A nanobody against the archaeal toxin RelE

The target is the addiction module toxin RelE from Archaea: MSWSVELTERAFRDLGSLDPVVGRRVVAKLEEAAGNPSRFFARLVGSDEFRMRVGDYRVLAILAHEMKVIVVARIEHRSRVYARR

The starting nanobody, numbered sequentially along its chain, is: EVQLLESGGGLVQAGDSLRLSCAASGRIDEDYVMGWFRQAPGKEREFVAAILGSDSVRYYADSVKGRFTISRDNAKNTVYLQMNSLKPEDTAIYYCAATYFSDGLVPDQPEAYDYWGQGTQVTVSS

Folding the sequences together gives this model.
């Protein structure tokens, strides 16, 4: 009943650019999410994309329910905006 | 300290399926990235597929997406490449590769991998 996880080319490169410790945490979290995606991914308002948090990073994905595949689109650092302008 | 041995190659016809195996000796765990590459005569080695983690996170080259499936059996210390709908352009020596996950490395590049098998020939006739 576990879902599979597939990375896009963008997500694959994003993963490889992370600190190895963070990268392994992202992979481990994705494997955990594959057992129950709805517990880990929340749909973004106004989008077909879902988001999962891993520390200071966000994993953006499409959940293909018919095929039970989590298609990871990209991995982004949480945006941090300094208060001064 | 890690040794990899590919098997399952052979001569098949276009449209056929083959399953390649890569048996690992030494310490391979879920922190390793395992991948398949291939090299046709006169060409550079190209990425085919990678599996990360225990058996759930996969990435494929566009040329094989939908036709090939990578998987691993950690209990047998083995990685598989299921190749369906084979085409003559899939003809190559297929190499299994492994590396400990590290930053700054793009896992679809041969330089990212520390360990390599000797390769197994797959020939697809039209």

All structures and binding outcomes described here are computed predictions rather than measurements.

R58W+Y59W+Y100Q is predicted to be very harmful. In the parent, the CDR2 residue R58 hydrogen-bonds backbone to backbone with target V5 and L7, Y59 lies against target L7, T8, E9 and F12, and Y100 in CDR3 grazes target R24. The variant has no reliable pose. Adjacent tryptophans may crowd the backbone pairing, but no single swap can be blamed.

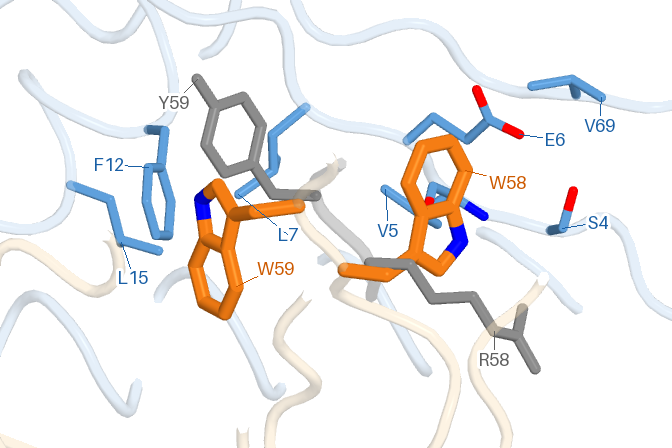
R58W and Y59W overlaid on the parent's pose near target V5, L7 and F12, with old side chains gray, new ones orange and target residues blue. In every panel, a dashed line is a polar contact in that particular model; a bond that most other predictions lack is treated as absent in the text.

A50W+D55N+S56N is predicted to weaken binding greatly. In the parent's CDR2, A50 just reaches target F12, D55 makes a backbone hydrogen bond to target E31, and S56 rests on E31 while pairing with the target's V5 backbone. The variant cannot be placed with confidence, so the cause is unclear.

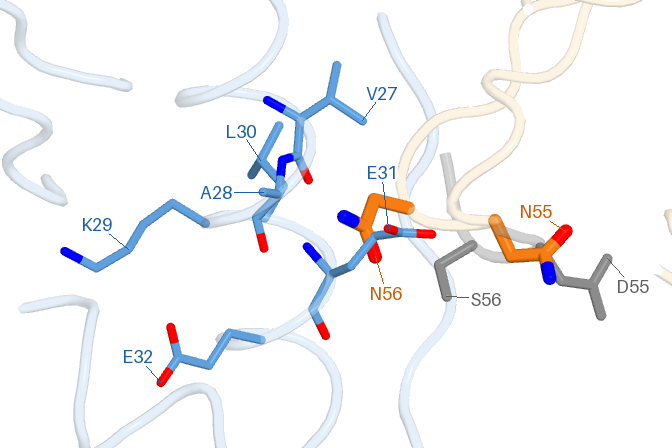
D55N and S56N overlaid on the parent's pose near target V27, L30 and E31.

For A50S+L52M+S54A, the predicted effect is strongly negative. The parent's L52 sits against target V27, and its S54 hydrogen-bonds to target E31 through backbone and side chain. Alanine lacks that hydroxyl, and serine adds polarity beside target F12, but without a dependable pose these remain only possible causes.

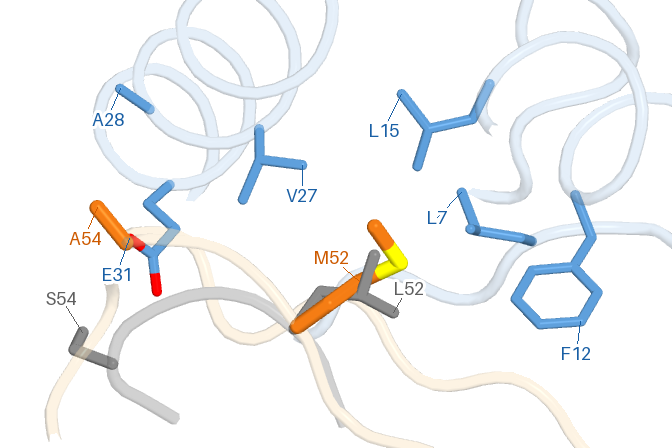
L52M and S54A overlaid on the parent's pose near target L15, V27 and E31.

A50G+G53R+S56D is predicted to destabilize the complex severely, and no trustworthy pose emerges. The parent's G53 lies just within reach of target V27 and E31, where arginine may not fit. Aspartate at 56 would also bring a negative charge beside the acidic E31.

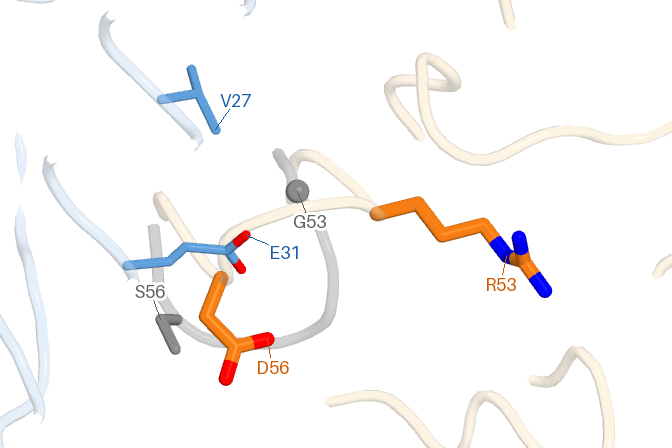
G53R and S56D overlaid on the parent's pose near target V27 and E31.

D114L is predicted to strengthen binding, and this variant becomes the parent. Neither side chain at this CDR3 position makes lasting contact with the target. Elsewhere, binder F101 gains contact with target V27 and loses its backbone hydrogen bond to target R24. Replacing a charge with a nonpolar group may alter how the loop sits, though the contacts do not establish this.

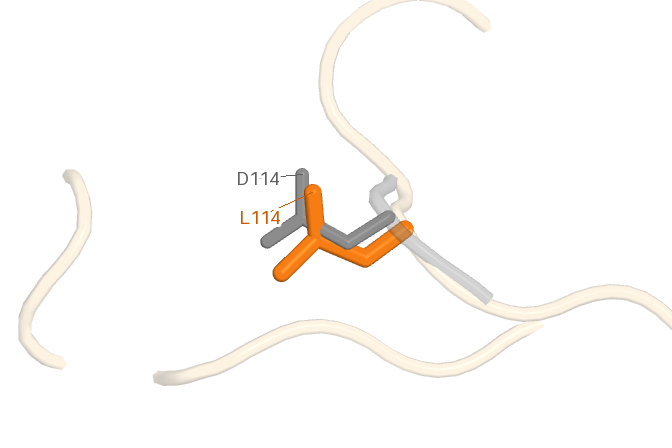
D114L, with no target residue close enough to draw.

G53Y is predicted to diminish binding. Where glycine only skirts target V27 and E31, tyrosine presses on target R24 and V27, while binder L52 gains target F12 and binder F101 gains target G16. However, binder S54, D55 and S56 all lose their backbone hydrogen bonds to E31. The ring seems to buy new packing by displacing the loop from that glutamate.

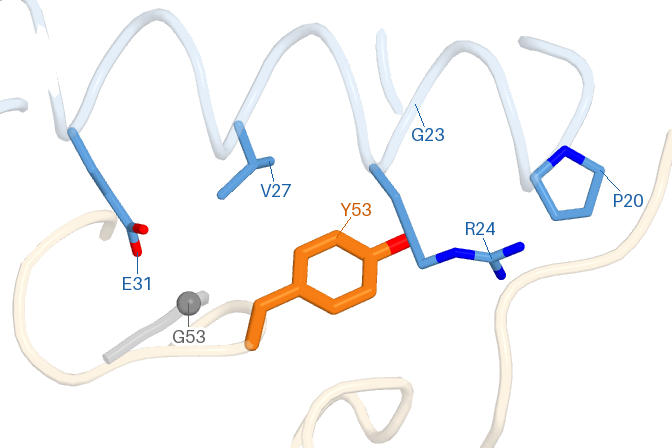
G53Y near target R24, V27 and E31.

L52A is predicted to weaken binding sharply. Alanine still touches target V27, as leucine does, so the contact partners alone do not explain the drop. A lone methyl group probably fills too little of the hydrophobic space there.

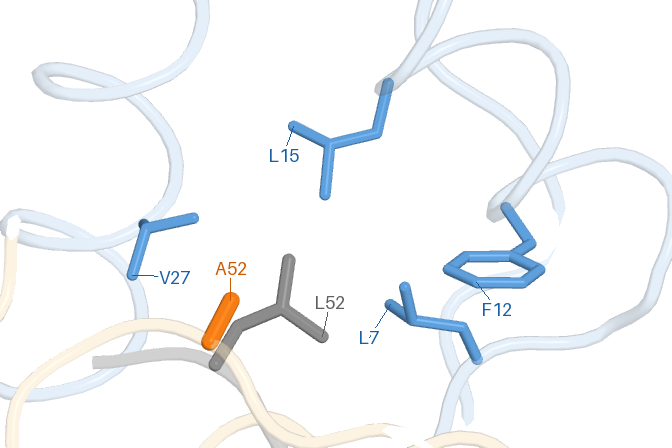
L52A near target L7, F12, L15 and V27.

L52P is predicted to be harmless, with no clear gain, so leucine stays. Proline keeps target V27 and adds target L15, and binder V57 reaches target L30, while binder S56 loses its packing and hydrogen bond with target E31. The proline ring may supply nonpolar bulk that alanine lacks.

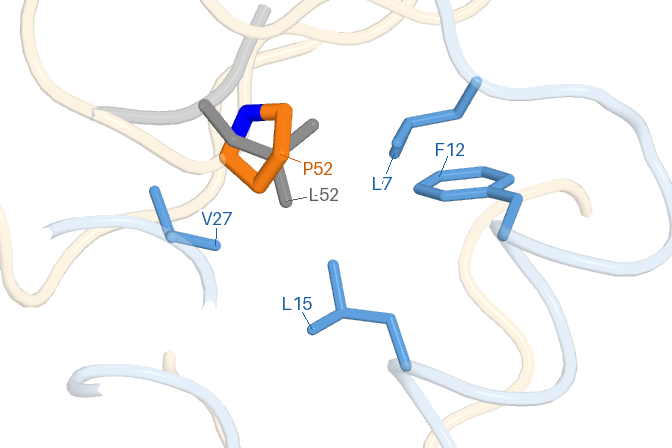
L52P near target L7, F12, L15 and V27.

With S102L, predicted binding is essentially unchanged, and the parent is kept. Serine at this CDR3 position brushes target P20, and leucine brushes target G16 and P20. Such glancing contact probably buries little of the added hydrophobic surface.

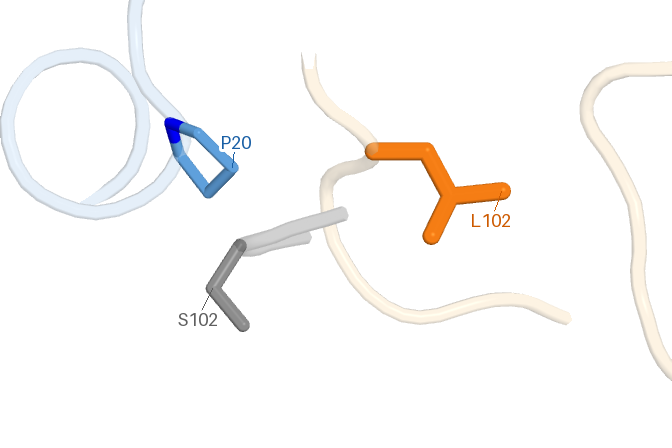
S102L near target P20, with the parent overlaid on the variant's pose.

S54G+S56T+Y59N is predicted to be highly harmful, and the variant has no credible pose. It removes the S54 hydroxyl that bonds to target E31, adds a branch at 56 beside the pairing with target V5, and takes away the ring that covers target L7, T8, E9 and F12. Losing that broad aromatic contact is a plausible cause, though it is not tested alone.

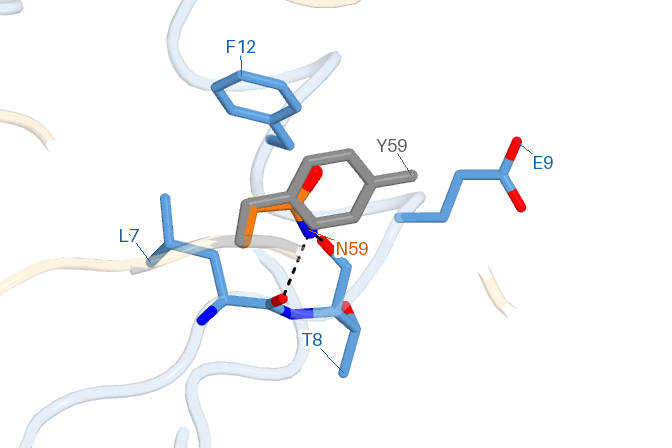
Y59N near target L7, T8, E9 and F12.

The predicted effect of F101Y is negative. Phenylalanine lies against target G23, R24 and V27. Tyrosine keeps G23 and R24, touches target L15 and hydrogen-bonds to its backbone, but leaves V27. The new bond may not repay the cost of stripping water from a hydroxyl in a largely nonpolar spot.

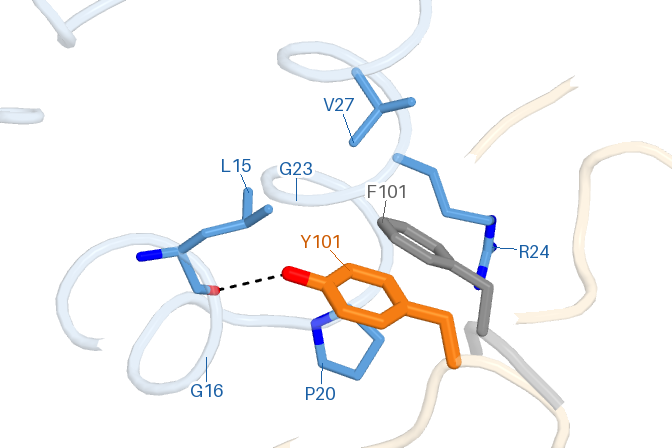
F101Y near target L15, G23, R24 and V27.

V106G is predicted to destabilize the complex. Neither residue stays in touch with the target, so the contacts offer no explanation. Glycine may make CDR3 more flexible and harder to hold in its bound shape.

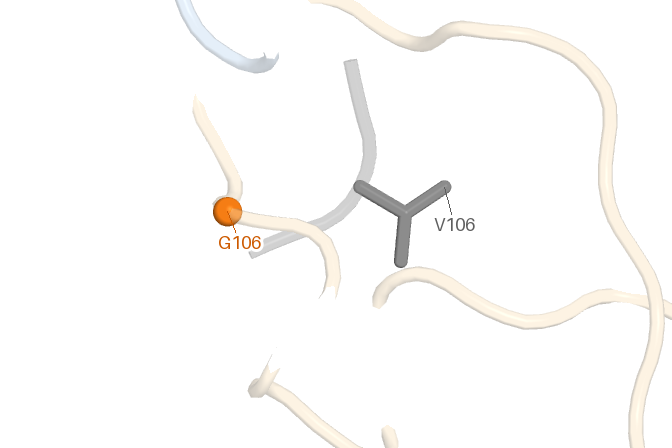
V106G, with the parent overlaid on the variant's pose and no target residue close enough to draw.

S102Y is predicted to boost binding and is carried into the parent. Serine skims target P20, tyrosine skims target G16 and P20, and binder V57 loses contact with target V27. Leucine reaches the same residues without benefit, so these contacts do not account for the gain.

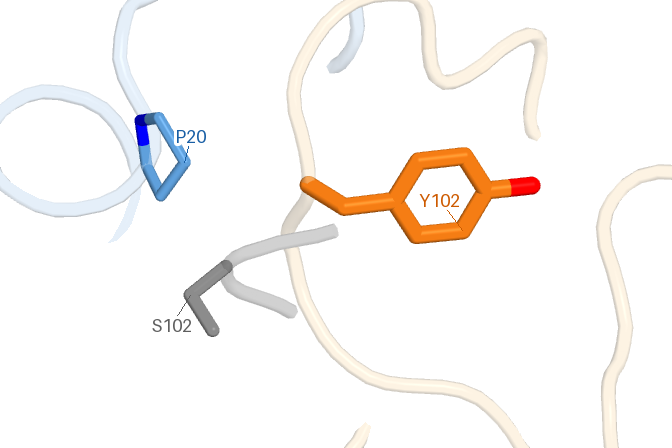
S102Y near target P20, with the parent overlaid on the variant's pose.

V57I is predicted to diminish binding markedly. Valine, in CDR2, nestles against target V5 and L7. Isoleucine also reaches target V27, L30 and E31, but binder S56 loses its backbone hydrogen bond to E31. The extra carbon may wedge the loop out of position, a reminder that more contact need not mean a better fit.

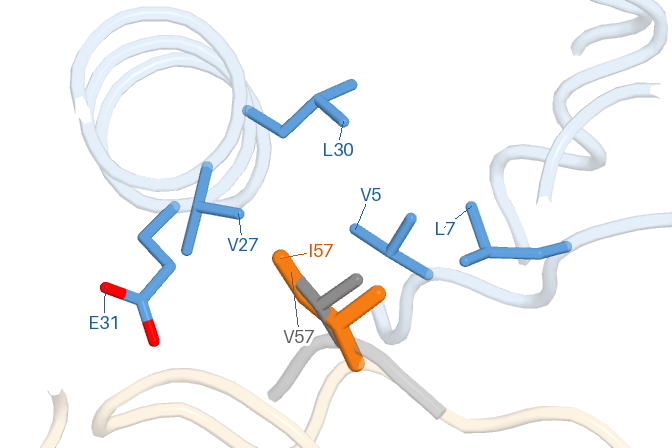
V57I near target V5, L7, V27, L30 and E31.

S54G+S56R+R58K is predicted to be helpful, and all three swaps join the parent. G54 gives up the serine's side-chain bond to target E31 but keeps the backbone one. R56 retains the contacts with target V5 and E31 and extends to target A34, while K58 preserves the backbone pairing with target V5 and L7. Binder V57 regains target V27, binder F101 loses it, and binder D55 now lies close to the like-charged E31. A positive arginine may suit this acidic neighborhood, although no swap can be credited separately. The result also shows that G54 can be tolerated, despite the outcome of S54G+S56T+Y59N.

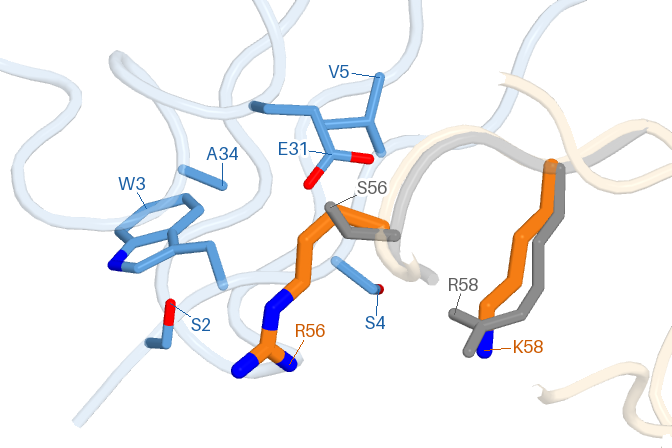
S56R and R58K near target S4, V5, E31 and A34.

V57I+T99R+D103N is predicted to destabilize the complex greatly. Isoleucine adds target L30 to the valine's contacts, and binder D55 and R56 lose their backbone hydrogen bonds to target E31, even as D55 escapes its repulsion. In CDR3, position 99 has no persistent target contact before or after, and N103 loses the aspartate's faint touch on target L18 and P20. Given its effect alone, V57I is the likeliest cause.

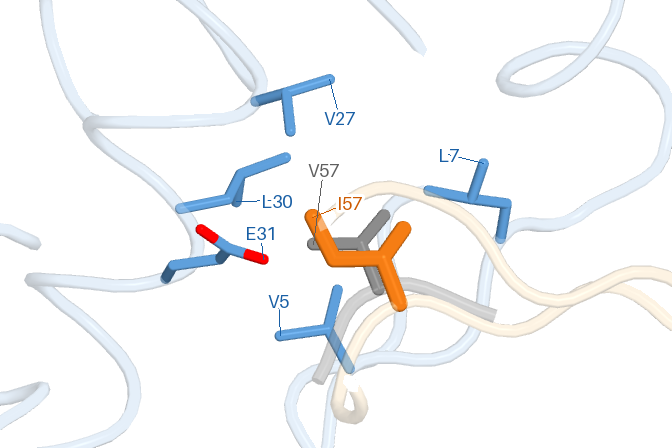
V57I near target V5, L7, V27, L30 and E31.

The best design carries S54G+S56R+R58K+S102Y+D114L. It is predicted to bind far better than the starting nanobody, with moderate confidence in the modelled interface. Its sequence is: EVQLLESGGGLVQAGDSLRLSCAASGRIDEDYVMGWFRQAPGKEREFVAAILGGDRVKYYADSVKGRFTISRDNAKNTVYLQMNSLKPEDTAIYYCAATYFYDGLVPDQPEAYLYWGQGTQVTVSS

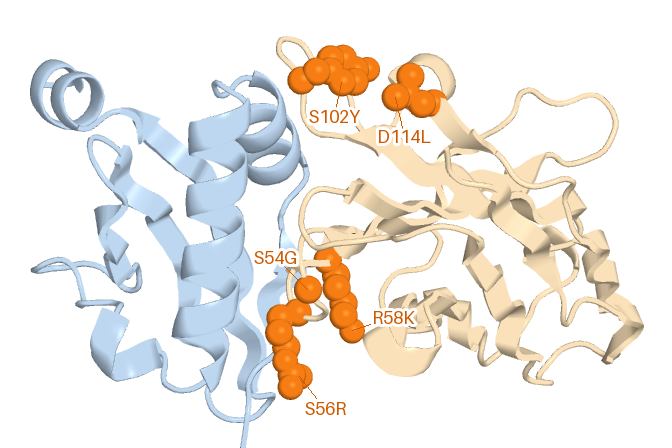
The final complex, with the target pale blue, the binder pale orange and side chains that differ from the start as orange spheres.

The predictions favor a binder whose CDR2 backbone, at 56 and 58, pairs with the target's strand at V5 and L7, while the backbone of 54 to 56 hydrogen-bonds to target E31. Glycine, arginine and lysine at 54, 56 and 58 suit this arrangement as a set. The target's hydrophobic surface appears to want closely sized partners: valine at binder 57, leucine or proline at 52, and phenylalanine at 101 against target L15, P20, G23 and R24. In the best design, binder F47, A50, Y59, P107 and D108 surround target F12, and binder D31 and D108 form salt bridges with target R24 and R13, respectively, though none of these is tested alone. Tyrosine at binder 102 and leucine at 114 are favored for reasons the contacts leave open.

The predictions argue against added bulk at binder 53 or 57, where it costs hydrogen bonds to target E31, and against alanine at 52, a ring hydroxyl at 101 or glycine at 106.